Side-chain swaps in a minibinder for a bacterial amino-acid N-acetyltransferase

Target, a bacterial amino-acid N-acetyltransferase (possibly a single domain): MSITIVEERPDSTDARQLIAELENHLQALPYPQESRHGLSVDKLLREAVVFFVARYAEQPAGCGGVKFFGTEYAEVKRMYVRPVCRGLGLAKLMLDHLAVYARDRQVTVLRLETGVYQTEAVGLYERHGFQRRPPFGDYRDDPLSVYFEKRLA

Starting minibinder, 65 residues: DPARRARLAREYRAVFRNWLLERLRRRRARLGDRAPKRSVLNYEFVAGGGTFRFRIELTNADLDQ

Modelled complex:
């Protein structure tokens, strides 16, 4: 069994495909435009989001990234696991990898936003030590959004 | 810095080992006696200025700890 998590530019062929799949899934959900906080490939590059691709048996399986706000916190962005790769715990594996990556850079707080209709994602974060919190950074108080924080040990 | 690299190697290895343990525990719960008795994970993490490669082998004895 072979698993890789590799820092990779979000404009690679595999990264573009994964991000497009995530966007297609989110587009099908009934969010108004003001509640959509996804980052395009170009915005991921401009905002210096550190991006990772997870591969299972050398095939792209999912992705995730972090944006640093100094050492105050890192925001988890663009979490996605391909449907055919679900049930393998890859989202948890990615989150745990991002936590080590952030701690190595002296960041002990992870934060994220997700939408209320992404109930599986909400459940995942709650089971993995994230706690609900008020909006952070430039996020507005939006009833369709859930904001999470995890303090790293 | 060798000390930093050693710490990161331990931390990433622990992440993948814990992931593999959870997967194998769940598989054993589903399959009973048909579950594999041994599993090996080869993994690579590439970030910043380094690459970490590990071979992690687990057995049923490791699952019971």
């Amino acid at each position: 069994m072979s698993i890789t998590i590799v820092e990779e530019r979000p404009d690679s062929t595999d990264a573009r495909q994964l991000i497009a799949e995530l966007e297609n899934h989110l587009q099908a959900l009934p969010y108004p435009q003001e509640s959509r906080h996804g980052l395009s490939v170009d915005k991921l590059l401009r905002e210096a989001v550190v991006f990772f691709v997870a591969r299972y048996a050398e095939q792209p399986a999912g992705c995730g990234g972090v944006k640093f706000f100094g050492t105050e916190y890192a925001e988890v962005k663009r979490m996605y696991v391909r449907p055919v790769c679900r049930g393998l715990g890859l989202a948890k594996l990615m989150l745990d990898h991002l936590a080590v990556y952030a701690r190595d850079r002296q960041v002990t707080v992870l934060r994220l936003e997700t939408g209320v209709y992404q109930t599986e994602a909400v459940g995942l974060y709650e089971r993995h030590g994230f706690q609900r919190r008020p909006p952070f950074g430039d996020y507005r108080d939006d009833p369709l959004s859930v904001y999470f924080e995890k303090r790293l040990a | 810095d060798p000390a930093r690299r050693a710490r990161l190697a331990r931390e990433y290895r622990a992440v993948f080992r814990n992931w593999l343990l959870e997967r194998l525990r769940r598989r054993r719960a589903r399959l009973g006696d048909r579950a594999p008795k041994r599993s090996v994970l080869n993994y690579e993490f590439v970030a910043g200025g380094g690459t970490f490669r590990f071979r992690i082998e687990l057995t049923n004895a490791d699952l019971d700890q």

The site combined the target's N-terminal strand, M1 to E7, with a neighbouring helix carrying L93, H97, V100, Y101 and D104, and the loop leading into it at L88 and G89. A binder strand paired with the target strand through the backbones of N42, E44 and V46. The binder's first helix lay along the target helix, with R4 and R7 at the charged end near target D104, and W19 and R23 at the loop.

All structures and binding effects described here came from computation, not from measurement. Each variant made one swap in the binder and was compared with the template, meaning the best design up to that point.

V15->Y made the modelled interaction far weaker. The valine, on the binder's first helix, had rested against target D96, and with tyrosine there the binder could not be placed reliably. A large ring may not have fitted between the helices, though there were no dependable new contacts to confirm this.

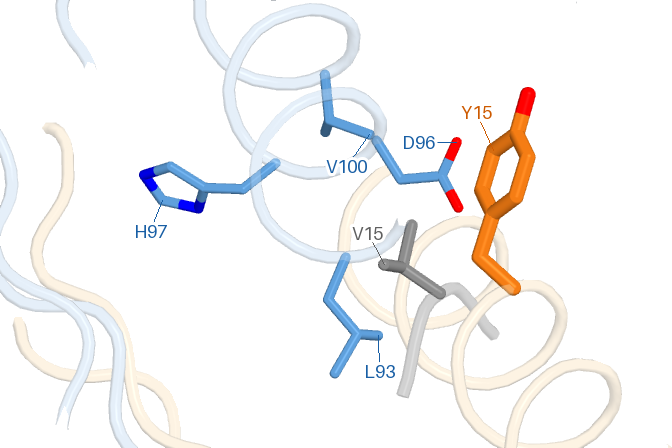
V15->Y, with the old side chain in gray, the new one in orange, and target L93, D96, H97 and V100 in blue. Throughout, dashed lines are the polar contacts of just the one model drawn; only those that persist from model to model count as bonds in the text.

With L8->K, the modelled interaction got weaker. Lysine kept this helix position's packing against target D104 and added a salt bridge to it. Binder R4 gained a hydrogen bond to the D104 backbone and moved away from target R105, while binder E11 lost its salt bridge to target R103. The new charge pair may have come at the expense of an existing one.

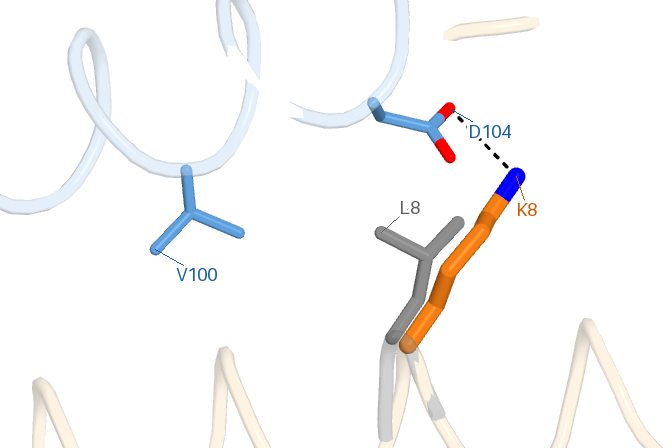
L8->K beside target V100 and D104.

F16->Y left the modelled interaction about the same. Phenylalanine had reached from the binder helix to target I3, I5, L93 and H97. Tyrosine kept I3 and L93 and hydrogen-bonded to H97, while binder F45 lost contact with target F52. The polar gain plausibly offset the lost packing, and the template was unchanged.

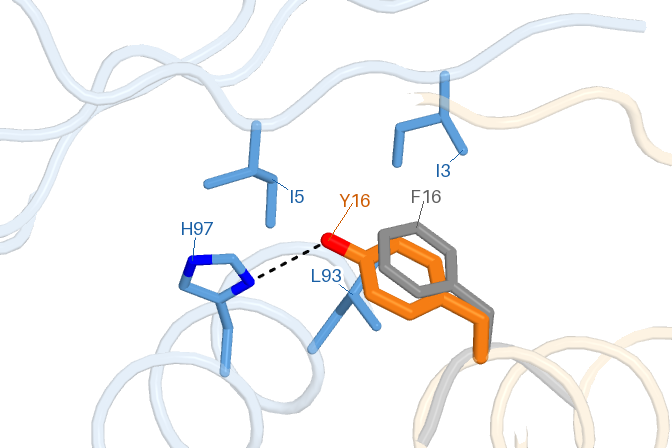
F16->Y among target I3, I5, L93 and H97.

R7->K also made little difference to the modelled interaction. The arginine's salt bridge to target D104 disappeared, and the lysine sat near the like charge of target R103. That both changes were tolerated suggested that this bridge contributed little.

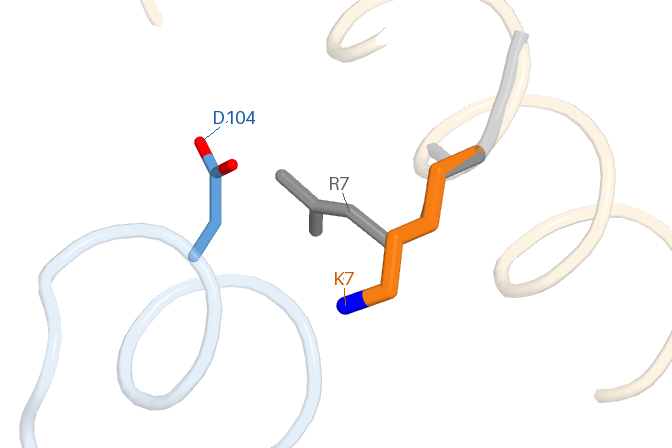
R7->K near target D104.

After R23->Y, the modelled interaction held steady. Arginine had lain against target L88 and hydrogen-bonded to its backbone. Tyrosine gave up that bond but touched both L88 and target M1, apparently an even trade.

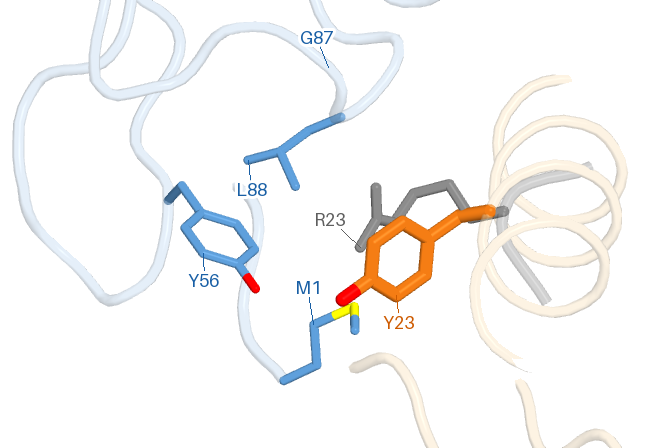
R23->Y with target M1, Y56, G87 and L88.

On the binder strand, F45->Y produced no clear change in the modelled interaction. The ring still met target F52 and H97 but no longer I5, and binder E44 lost its backbone pairing with target I3. The added hydroxyl found no hydrogen-bond partner on the target.

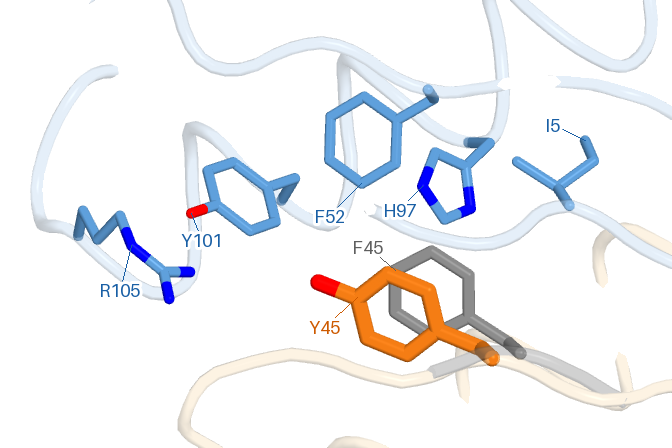
F45->Y with target I5, F52, H97 and Y101.

L20->F strengthened the modelled interaction. Leucine on the binder helix had only grazed target M1, whereas phenylalanine packed against it, and binder R23 gained a hydrogen bond to the backbone of target G87. Aromatic rings sit well against methionine, and the longer reach probably closed a gap at this end of the site. This variant became the template.

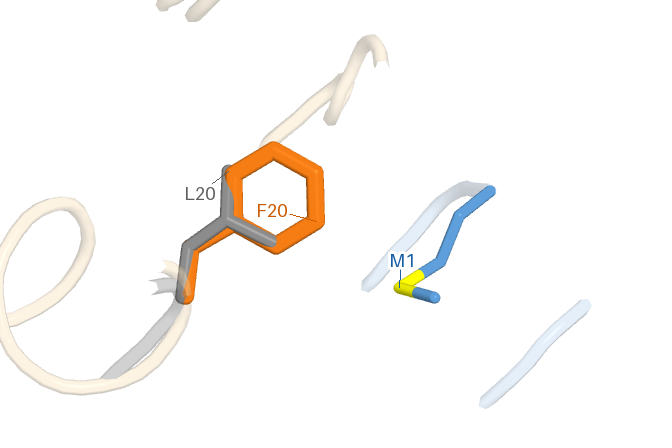
L20->F next to target M1.

The modelled interaction weakened with V46->F. Both side chains lay against target V6, but of the valine's backbone bonds to target I5 and E7, phenylalanine kept only the pairing with I5. A new hydrogen bond from binder Y12 to the backbone of target Y101 did not make up the difference. Valine's branched side chain favors an extended backbone and may have held the end of the strand in place.

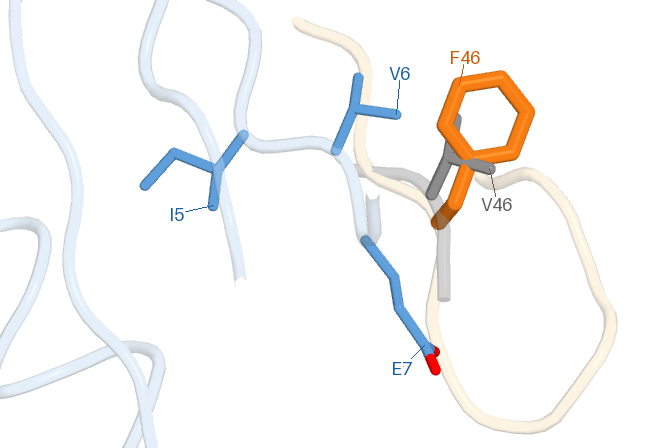
V46->F alongside target I5, V6 and E7.

N42->L gave a weaker modelled interaction as well. Leucine made the same backbone hydrogen bonds to target M1 and I3 as asparagine had, so the contacts did not explain the loss.

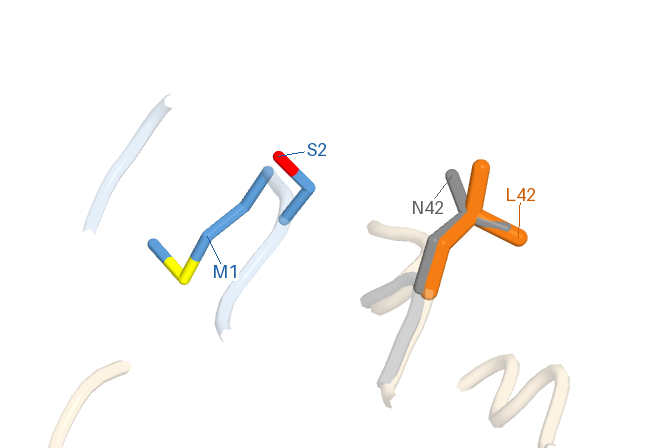
N42->L near target M1 and S2.

At the next strand position, Y43->L weakened the modelled interaction. Either residue only brushed target I3, but with leucine, binder F16 lost its packing on I3 and binder R23 lost its bond to the backbone of target L88. The tyrosine may have acted indirectly, bracing the binder's helix against its own strand.

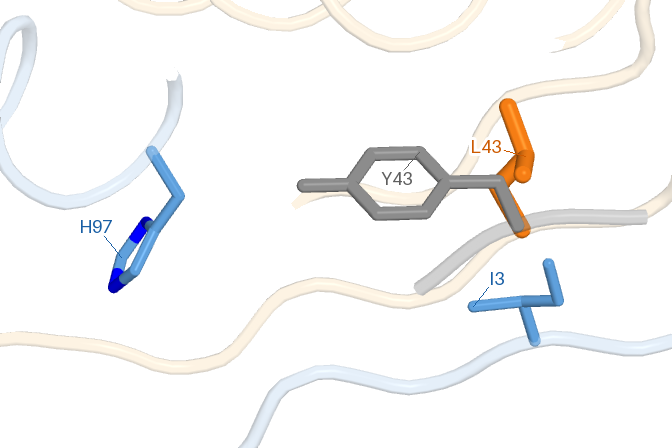
Y43->L with target I3 and H97.

F16->G made the modelled interaction stronger. The ring's contacts with target I3, I5, L93 and H97 gave way to a faint touch on L93, and glycine usually destabilizes a helix, so the local contacts did not account for the gain. One possibility was that a ring here, whether phenylalanine or tyrosine, crowded the space between the binder's helix, its strand and the target. The template now carried G16 together with F20.

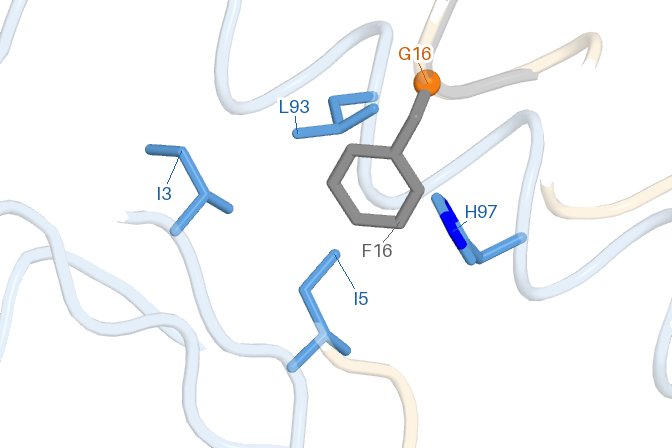
F16->G among target I3, I5, L93 and H97.

With N42->F, the modelled interaction stayed level. The backbone pairing with target M1 and I3 persisted, and the ring added no packing. Leucine had been costly here on the previous template, so hydrophobicity alone did not predict how this position behaved.

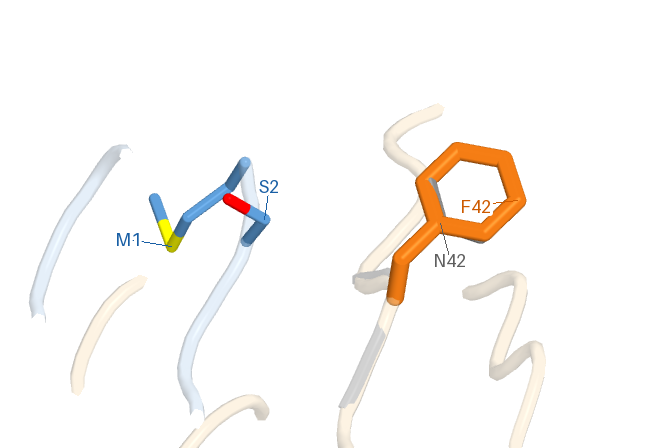
N42->F near target M1 and S2.

The modelled interaction grew stronger with F45->V. Phenylalanine had packed against target I5, F52 and H97, while valine scarcely reached I5 and H97. Binder Y43 now settled against target I5 and L93, giving up a hydrogen bond to H97. Binder V15 also lost a contact with H97, and binder R7 its salt bridge to target D104. The smaller, strand-favoring residue probably let Y43 fill the hydrophobic patch, a shift not seen with tyrosine at position 45 on the starting design. V45 joined G16 and F20 in the template.

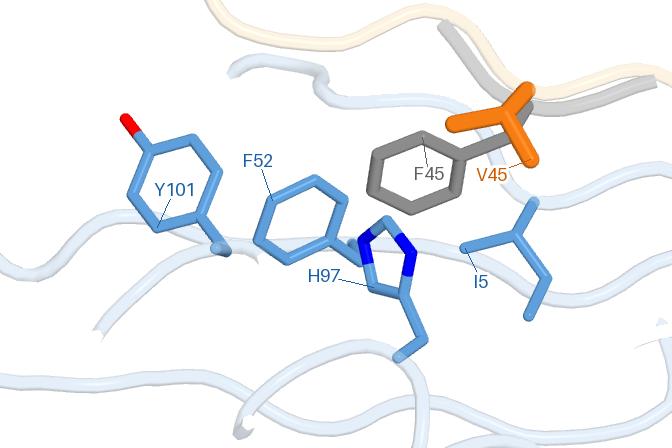
F45->V with target I5, F52, H97 and Y101.

G48->S, in the loop after the binder strand, left the modelled interaction essentially unchanged. Serine kept the backbone hydrogen bond to target E7 and added a bond to target Y101, but binder A47 came away from target F52. The two effects may have cancelled, and the template kept glycine.

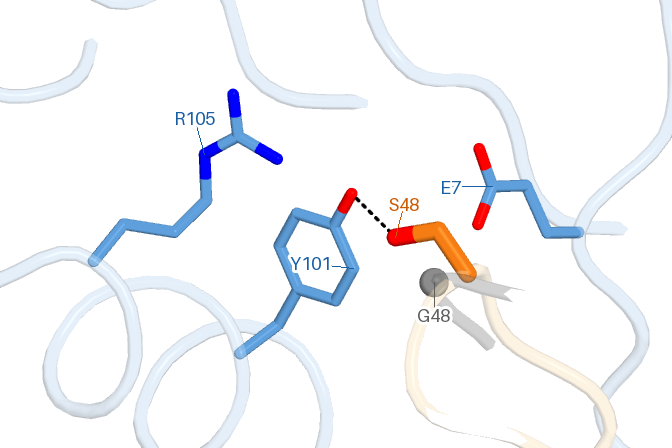
G48->S with target E7, Y101 and R105.

L8->R had no appreciable effect on the modelled interaction. Arginine packed against target D104 as leucine had and also formed a salt bridge with it. Surface charge pairs often yield little because both partners must shed water, which may have applied here.

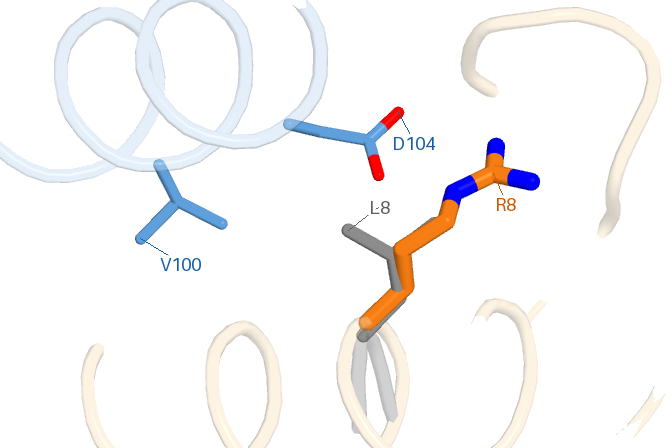
L8->R beside target V100 and D104.

The modelled interaction was much the same after R23->Q. Glutamine preserved the packing on target L88 and the bond to its backbone, losing only the bond to target G87. Neither that bond nor the positive charge seemed essential.

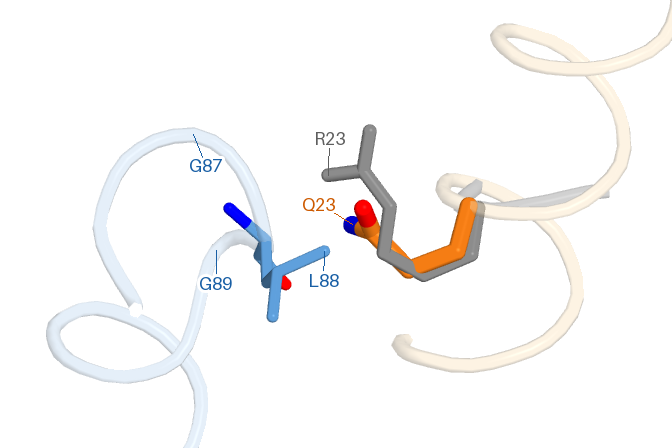
R23->Q at target G87, L88 and G89.

L8->K, made this time on the template with G16, F20 and V45, left the modelled interaction about where it was. Lysine again kept the packing on target D104 and added a salt bridge. The same swap had been costly in the starting design, where binder E11 lost its bridge to target R103. This template already lacked that bridge, which might explain the difference.

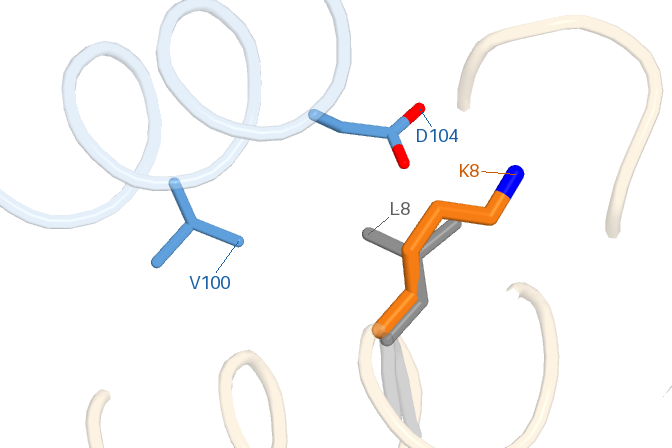
L8->K with target V100 and D104.

E11->W neither strengthened nor weakened the modelled interaction noticeably. Glutamate had touched target V100, and tryptophan spread from there to target R103 and D104. Covering these charged surface residues probably buried little hydrophobic area, and the swap was not kept.

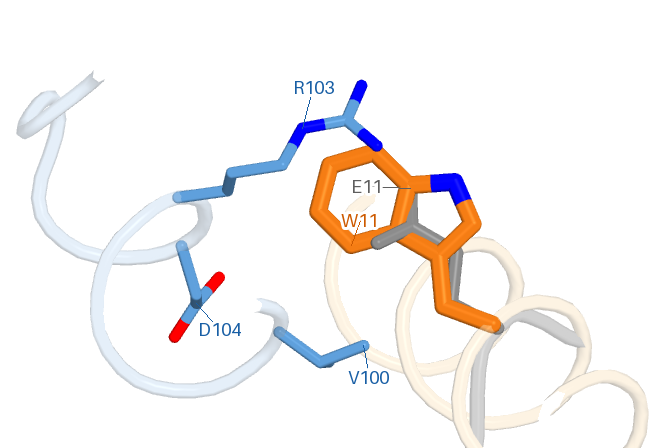
E11->W against target V100, R103 and D104.

The best design in the series carried F16->G, L20->F and F45->V, and its modelled interaction was far stronger than that of the starting design, with a confidently predicted interface.

Its sequence: DPARRARLAREYRAVGRNWFLERLRRRRARLGDRAPKRSVLNYEVVAGGGTFRFRIELTNADLDQ

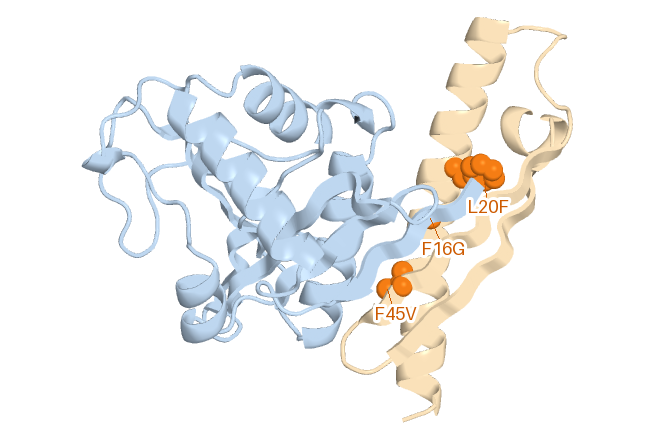
The whole final complex, with the target in pale blue, the binder in pale orange and the side chains that differ from the start as orange spheres.

Overall, the predictions favored a binder strand paired along target M1, I3, I5 and E7 through the backbones of binder positions 40, 42, 44 and 46. On that strand they preferred valine to phenylalanine at 45 and 46, and tyrosine to leucine at 43, where the ring ultimately covered target I3, I5 and L93. Position 42 accepted asparagine or phenylalanine. On the binder helix they favored valine at 15, glycine over a ring at 16, and phenylalanine at 20 to reach target M1. Binder W19, against target M1, I3, L93 and the loop, and binder Y12, against target H97 and V100, were central contacts but were never varied. Position 23 could meet target L88 with arginine, glutamine or tyrosine.

The predictions disfavored bulky rings at binder positions 15 and 46 and leucine at 42 or 43. Extra salt bridges or packing around target D104 brought no predicted benefit. What they rewarded appeared to be a good hydrophobic fit around the target's N-terminal strand, with more bulk where the binder fell short and less where its aromatic side chains may have competed for room.